# Designing a minibinder for a MarR family regulator

The target is a DNA-binding transcriptional regulator of the MarR family from Tepidiphilus, and the sequence used here may be just one domain of it.

Target sequence: MNTTDHFGVLLHEVARSWRTELDRRLRHLGLSQSQWLVLIKLPEEGLTQTALARKVGIEGSTLVRLLDRLQANGWIERRDVPGDRRAKRVVPTAKAKTLQHEVAVIAQALREQLLAGIDPARVAIAAEVLSQLRQKLENLHD

Starting design, a 75-residue minibinder: SSAYNYAKTMYEGILPIAEEAYKDGDYDQALRLYKYLLEQAEKAYKYAKEEEKESRKQDIEATKAKIRELEAKLQ

Backbone model:
Amino acid sequence: MNTTDHFGVLLHEVARSWRTELDRRLRHLGLSQSQWLVLIKLPEEGLTQTALARKVGIEGSTLVRLLDRLQANGWIERRDVPGDRRAKRVVPTAKAKTLQHEVAVIAQALREQLLAGIDPARVAIAAEVLSQLRQKLENLHD
Amino acid sequence: SSAYNYAKTMYEGILPIAEEAYKDGDYDQALRLYKYLLEQAEKAYKYAKEEEKESRKQDIEATKAKIRELEAKLQ
Repeated sequence: MNTTDHFGVLLHEVARSWRTELDRRLRHLGLSQSQWLVLIKLPEEGLTQTALARKVGIEGSTLVRLLDRLQANGWIERRDVPGDRRAKRVVPTAKAKTLQHEVAVIAQALREQLLAGIDPARVAIAAEVLSQLRQKLENLHD
Repeated sequence: SSAYNYAKTMYEGILPIAEEAYKDGDYDQALRLYKYLLEQAEKAYKYAKEEEKESRKQDIEATKAKIRELEAKLQ
């Protein structure tokens, strides 16, 4: 296995394992992994359902079902978009903003644990490489 | 220990969030957060060294008192 093959496999495995560990630490919230992923991607001002689906990386129909449950439990609201009667803006409730802050604390603590003992300069180099790859992936469809 | 450090870090990090929810009158969320804090305080106590046990016990007692207060408010 050459370095290029190893890099892609590691990236996938690390991302998955990191998400799994965060989900374990967030289990007390009583939300599925899909549900808290939606909530952490939702900015204070909200997003349209289309923009949110893109940001989360899931299909619109899947997002609709998640939003129905989140709305029923008081985590989000849907608001009219001025000038477009067919569009709804998904907005976090005050309850959700408190949860988003809680998730941020837990996510930061996990990040600090995983990076502990790794040279910050090497972490910065790795982050730069990942940022370049992200940009290249975004440009593949231009 | 690693378990002690994590539990204590979570208690200290989440406490201000719980206090803010309480000050804002969001008693349902405050109660949820204080129940999480109790779990973390109890874990920290379980893994605490002898010299840390009393401080962690005080955290447990303070958190329980807040929970009782909130439950009374939500009746």

The site is mostly helical. It includes the target's stretch from Arg25 to Gly30, the loop residue Trp75, and helical positions from Lys95 to Gln113, mixing nonpolar side chains with charged and polar ones. All structures and binding effects described here are computed, and it would take experiments to confirm them.

Each round makes replacements in the working design, the best binder so far, and is compared with it. The starting design has no reliably predicted position on the target.

1. What does Arg32Lys do in the binder's second helix? The variant ranks lower. The replacement keeps the positive charge but trades a broad guanidinium group for a compact amine. Neither version docks convincingly, so contacts cannot explain the difference.

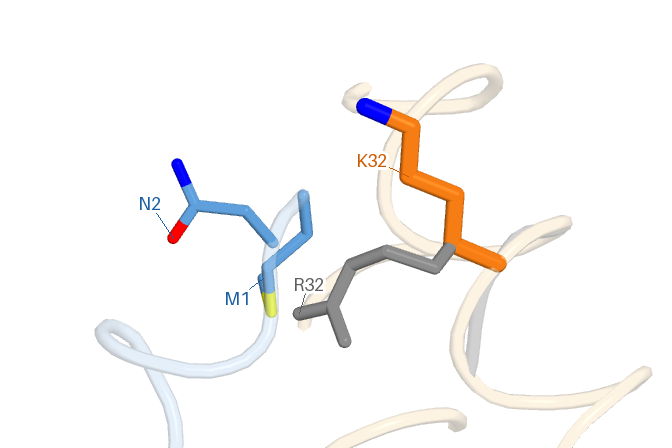
Arg32Lys near target Met1 and Asn2, with the old binder laid onto the new pose, the old side chain in gray, the new one in orange and target residues in blue. Dashes in these pictures mark polar contacts in a single prediction; the text goes by what most predictions agree on, which may be fewer bonds.

2. How does Gln29Tyr fare in the same helix? The modelled interaction gets weaker. A flexible amide gives way to a large aromatic ring, but the binder's placement is uncertain before and after, leaving no dependable structural explanation.

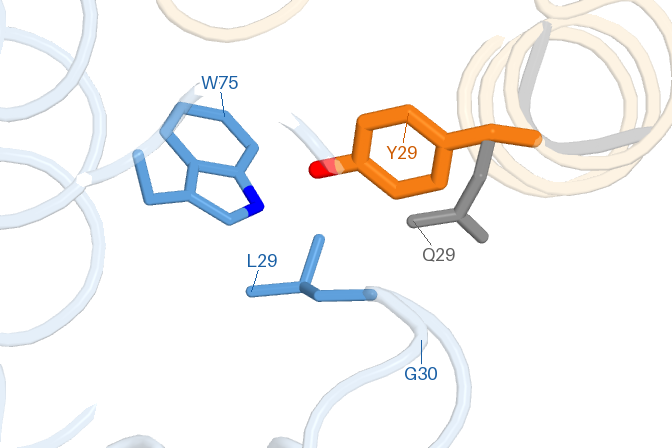
Gln29Tyr with target Leu29, Gly30 and Trp75, the old binder laid onto the new pose.

3. What about Tyr6Ile/Arg32Trp, in the first and second helices? This pair ranks lower than the start. Both positions become more hydrophobic, yet no trustworthy binding arrangement emerges.

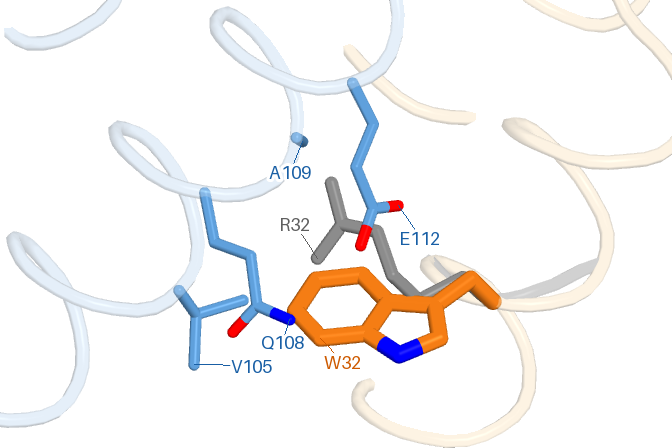
Arg32Trp with target Val105, Gln108, Ala109 and Glu112, the old binder laid onto the new pose.

4. Does Ile17Met/Arg32Ile change the picture? It weakens the modelled interaction. The first helix gets a more flexible nonpolar side chain and the second loses a charge. With the docking unresolved, the cause is unclear, and the starting sequence stays.

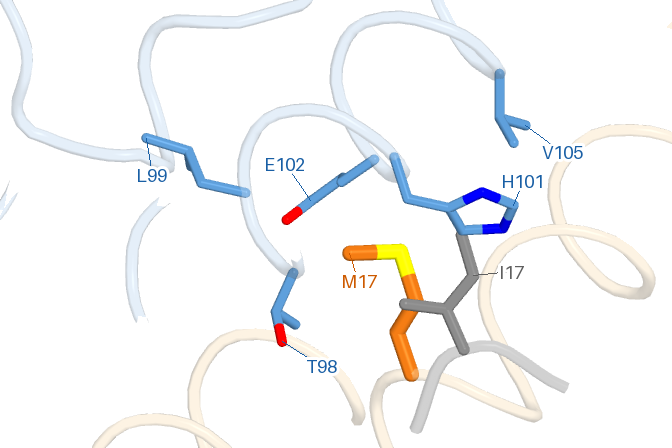
Ile17Met with target Thr98, Leu99, His101, Glu102 and Val105.

5. What comes of Gly13Glu in the first helix? The design ranks higher. It now has a credible pose, in which binder Glu13 rests against target Val105. Glutamate's methylene groups offer a surface that glycine lacks, and glutamate also favors a helix more than glycine does, so either effect may contribute. Gly13Glu enters the working design.

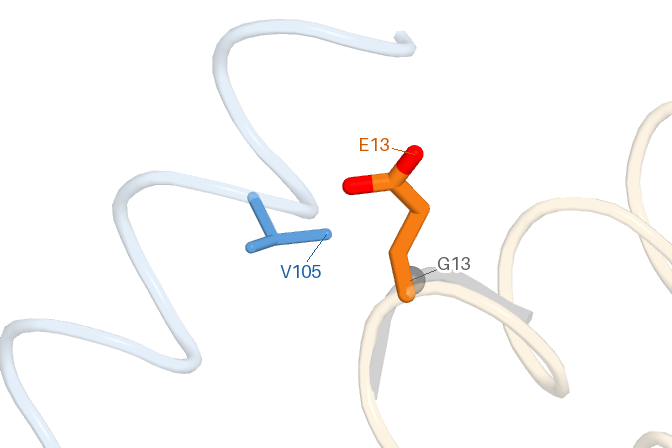
Gly13Glu beside target Val105.

6. How does the second helix respond to Leu33Ile/Tyr36Ile? The modelled interaction gets much weaker. In the working design, binder Leu33 lies against target Glu102 and binder Tyr36 against target His28, whereas the variant cannot be placed reliably. Isoleucine branches close to the backbone and has no flat ring to offer a histidine, so it may fit poorly at either position.

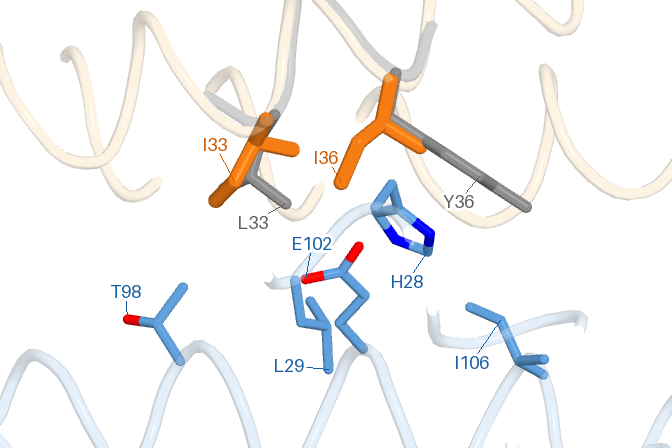
Leu33Ile/Tyr36Ile laid onto the earlier pose, with target His28, Leu29, Thr98, Glu102 and Ile106.

7. What happens with Gln29Glu? The variant ranks far lower. Binder Gln29 leans on target Lys95 and hydrogen-bonds to its backbone, and with glutamate the pose becomes uncertain. An acid beside a lysine may look attractive, but a carboxylate cannot donate a hydrogen bond as an amide can. That loss, or an extra negative charge near target Glu102, could account for the drop.

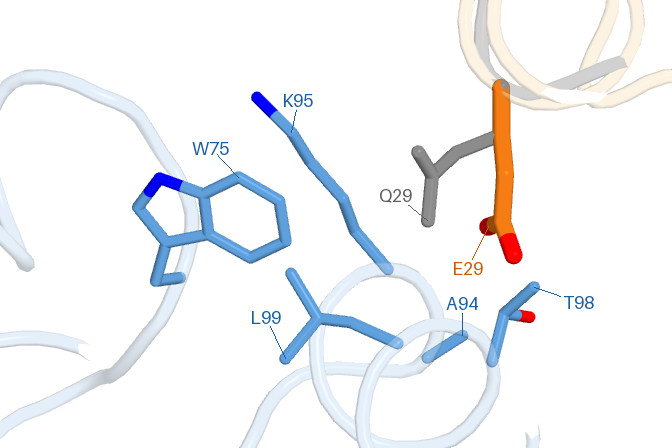
Gln29Glu laid onto the earlier pose, with target Trp75, Ala94, Lys95, Thr98 and Leu99.

8. Where does Met10Gln/Leu33Val land? It ranks far lower than the working design and loses its well-defined docking. Binder Met10, in the first helix, covers target Ile106 and Ala109, a nonpolar patch that probably suits glutamine less well. Valine also shortens the binder side chain that reaches target Glu102. The pair does not show which change matters more.

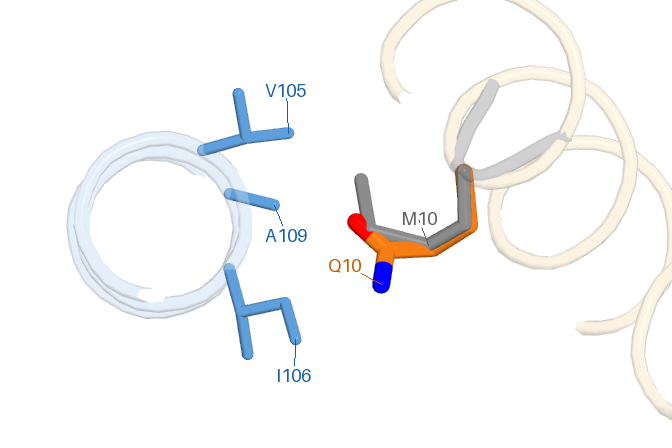
Met10Gln laid onto the earlier pose, with target Val105, Ile106 and Ala109.

9. What is the effect of Tyr6Arg/Glu13Lys? The modelled interaction gets far weaker. Beforehand, binder Tyr6 sits against target Arg25 and binder Glu13 against target Val105; afterward, no placement is dependable. Putting one arginine next to another could cause repulsion, although this round cannot separate that from the charge reversal at position 13.

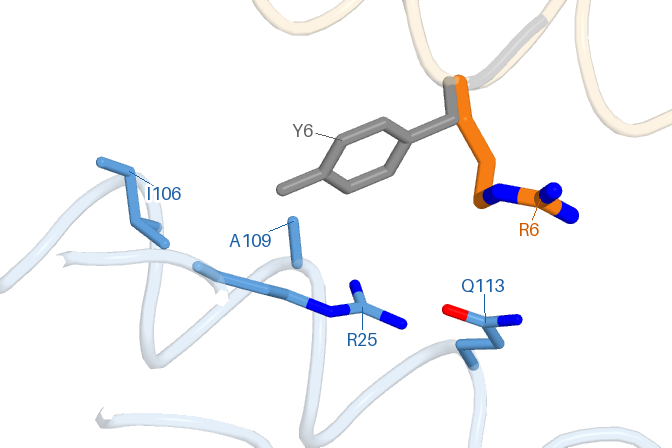
Tyr6Arg laid onto the earlier pose, with target Arg25, Ile106, Ala109 and Gln113.

10. How does Gln29Tyr/Lys43Glu fare in the second helix? It ranks far higher, and both replacements join the working design. Where binder Gln29 reaches only target Lys95, Tyr29 nestles among target Trp75, Lys95, Thr98 and Leu99, exchanging the backbone hydrogen bond for one to Glu102. Binder position 43 makes no lasting target contact in either form.

    The surrounding interface adjusts too. Binder Ile17 now meets target Glu102, and binder Asp26 meets target Lys95. Binder Arg32 gives up its salt bridge with target Glu102 and hydrogen-bonds to the backbone of target His28, while binder Met10 loses touch with target Ile106. A ring with a polar tip appears well matched to this site, but Gln29Tyr alone ranks lower in round 2, so the gain may depend on Glu13, Lys43Glu or both.

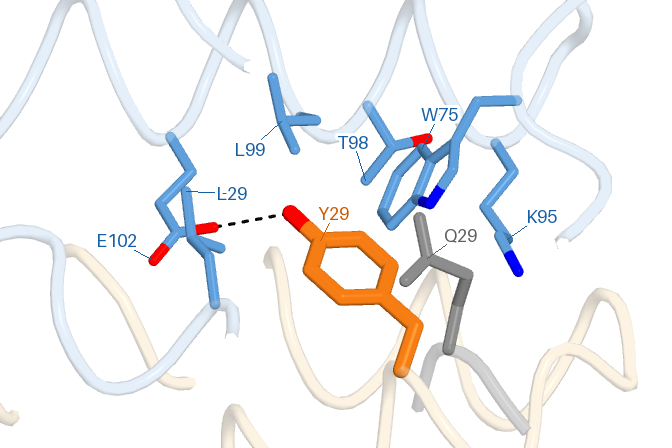
Gln29Tyr with target Leu29, Trp75, Lys95, Thr98, Leu99 and Glu102.

11. What does Ile14Phe/Ile17Ala do in the first helix? The result is a much weaker modelled interaction. Binder Ile14 touches target Val105, and binder Ile17 spans target His101 and Glu102, but the variant has no clear docking position. Phenylalanine may crowd one spot while alanine leaves a gap at the other.

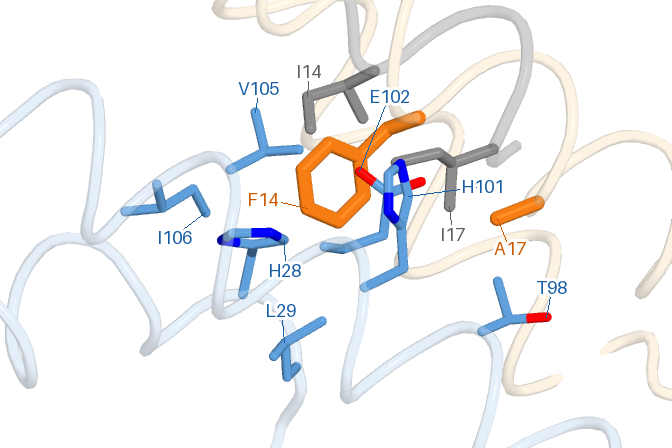
Ile14Phe/Ile17Ala with target residues including His101, Glu102, Val105 and Ile106.

12. And Glu20Asp/Glu39Lys, in the first and second helices? This variant ranks far lower, with its pose in doubt. Binder Glu20 only grazes target Thr98, and binder Glu39 only brushes target Arg27. A lysine might be repelled by that arginine, but such light contacts do not readily explain so large a drop.

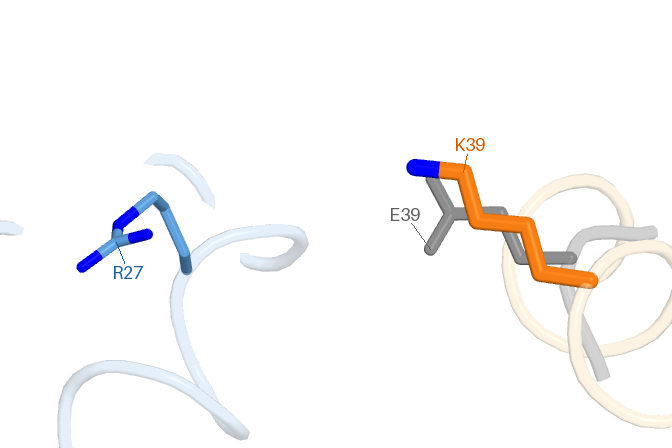
Glu39Lys beside target Arg27.

13. What follows from Asp26Glu/Tyr29Ala? The modelled interaction gets weaker, though the binder still docks. Alanine just skims target Thr98, giving up tyrosine's broad packing and its hydrogen bond, and binder loop residue 26 shifts from target Lys95 to Ala94. The neighboring changes of round 10 also reverse: binder Arg32 returns from the target's His28 backbone to Glu102, binder Ile17 leaves Glu102, and binder Met10 regains target Ile106. The missing ring is a plausible cause, but the loop change may contribute.

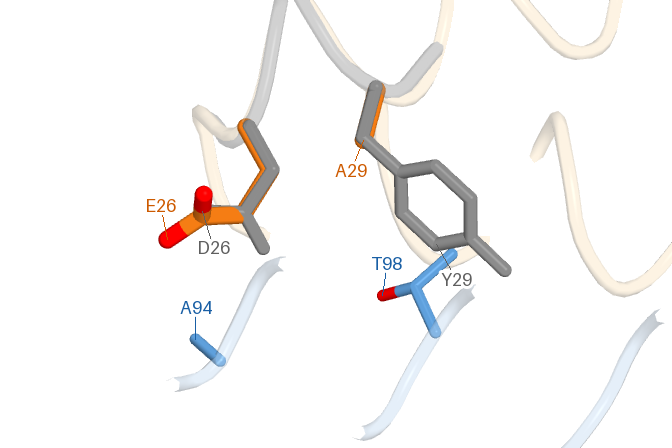
Asp26Glu/Tyr29Ala with target Ala94 and Thr98, the old binder laid onto the new pose.

14. How does Tyr6Glu/Tyr29Lys compare? It ranks far lower and cannot be positioned with confidence. In the working design, binder Tyr6 hydrogen-bonds to target Arg25, and binder Tyr29 to target Glu102. The new charges look complementary to those partners, yet flexible charged chains may be poor substitutes for rings, particularly beside target Trp75 and Leu99.

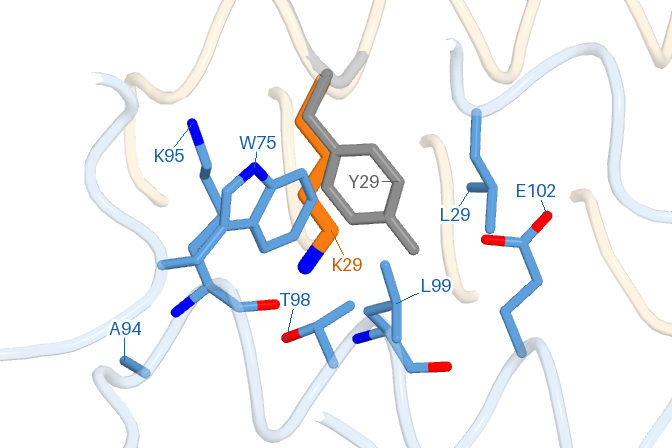
Tyr29Lys laid onto the earlier pose, with target residues including Trp75, Lys95, Leu99 and Glu102.

15. What about Ile14Val/Tyr36Phe? The modelled interaction becomes much weaker, and the pose is no longer reliable. The binder loses just a methylene from the side chain on target Val105 and a hydroxyl from the ring on target His28. The fit may be exacting, although the contacts alone do not explain the size of the effect.

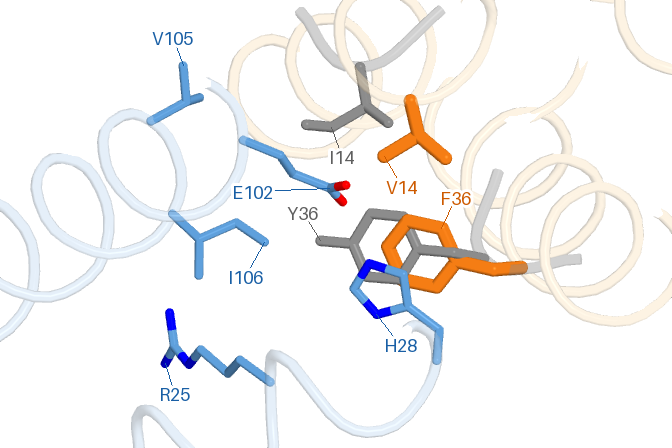
Ile14Val/Tyr36Phe with target Arg25, His28, Glu102, Val105 and Ile106.

16. What happens with Glu13Lys/Glu20Lys in the first helix? The modelled interaction gets stronger, and both lysines are carried forward. Binder Lys13 lies on target Val105 as glutamate does, position 20 still only grazes target Thr98, and binder Met10 recovers its contact with target Ile106. Lysine and glutamate share a nonpolar stem, which may be what the valine needs, and a more positive helix might suit nearby target Glu102. Neither lysine is tested alone, but the result makes Tyr6Arg the likelier problem in round 9.

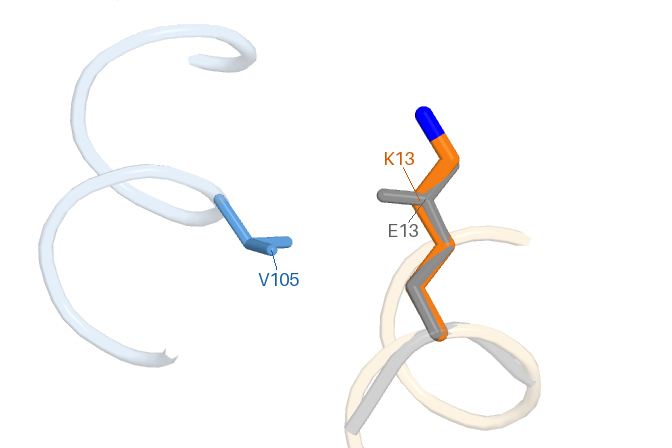
Glu13Lys beside target Val105.

17. Where does Asp26Leu/Tyr29Gln land? It ranks lower. Binder Tyr29 by now also touches target Leu29 and hydrogen-bonds to the backbone of target Leu99, whereas glutamine reaches only target Lys95. Binder residue 26 moves from Lys95 to target Ala94, and binder Asp28 loses its salt bridge with Lys95. Binder Arg32 again swaps the target's His28 backbone for Glu102, where binder Ile14 takes over from Ile17, and binder Tyr6 settles against target Arg25. These new contacts apparently do not make up for the losses.

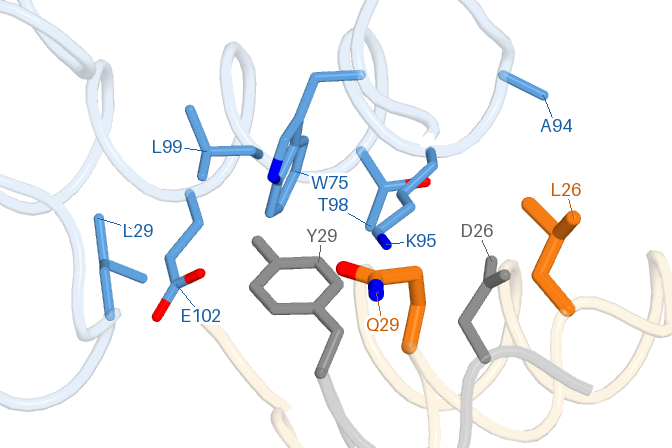
Asp26Leu/Tyr29Gln with target residues including Trp75, Ala94, Lys95, Leu99 and Glu102.

The best design overall comes from round 16 and carries Gly13Lys/Glu20Lys/Gln29Tyr/Lys43Glu. It ranks far higher than the start, and its interface is predicted with confidence.

Final sequence: SSAYNYAKTMYEKILPIAEKAYKDGDYDYALRLYKYLLEQAEEAYKYAKEEEKESRKQDIEATKAKIRELEAKLQ

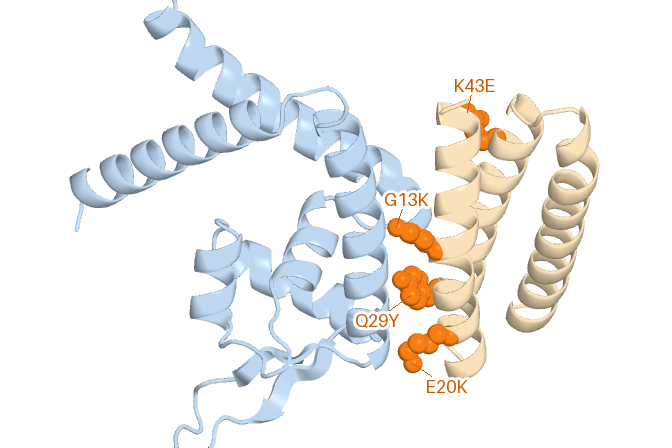
The whole final complex, with the target in pale blue, the binder in pale orange and side chains that differ from the start as orange spheres.

The predictions favor a binder that presents two helices to this target. On the first, nonpolar Met10 and Ile14 cover the target patch formed by Val105, Ile106 and Ala109, while Ile17 lies across target His101 and Glu102. Binder Tyr6 adds a ring against target Ala109 and Gln113 and a hydrogen bond to target Arg25. Position 13 appears to prefer a long side chain over glycine, with either charge tolerated, and the top design pairs lysine there with lysine at 20.

On the second helix, the favored arrangement centers on binder Tyr29, whose ring sits among target Leu29, Trp75, Lys95, Thr98 and Leu99 while its hydroxyl finds polar partners. Binder Asp26, in the loop, and Asp28 offer acids to target Lys95, and binder Arg32 hydrogen-bonds to the target backbone at His28 and Leu29. Binder Leu33 supplies nonpolar bulk against target Glu102, and binder Tyr36 a ring against target His28 and Ile106.

The predictions disfavor small or charged residues at binder position 29, charges at 6, a polar residue at 10, and reshaping of the side chains at 14, 17, 33 and 36. Even the peripheral Glu20Asp/Glu39Lys is costly. Most of these cautions come from paired replacements, so they apply most firmly to the combinations tried.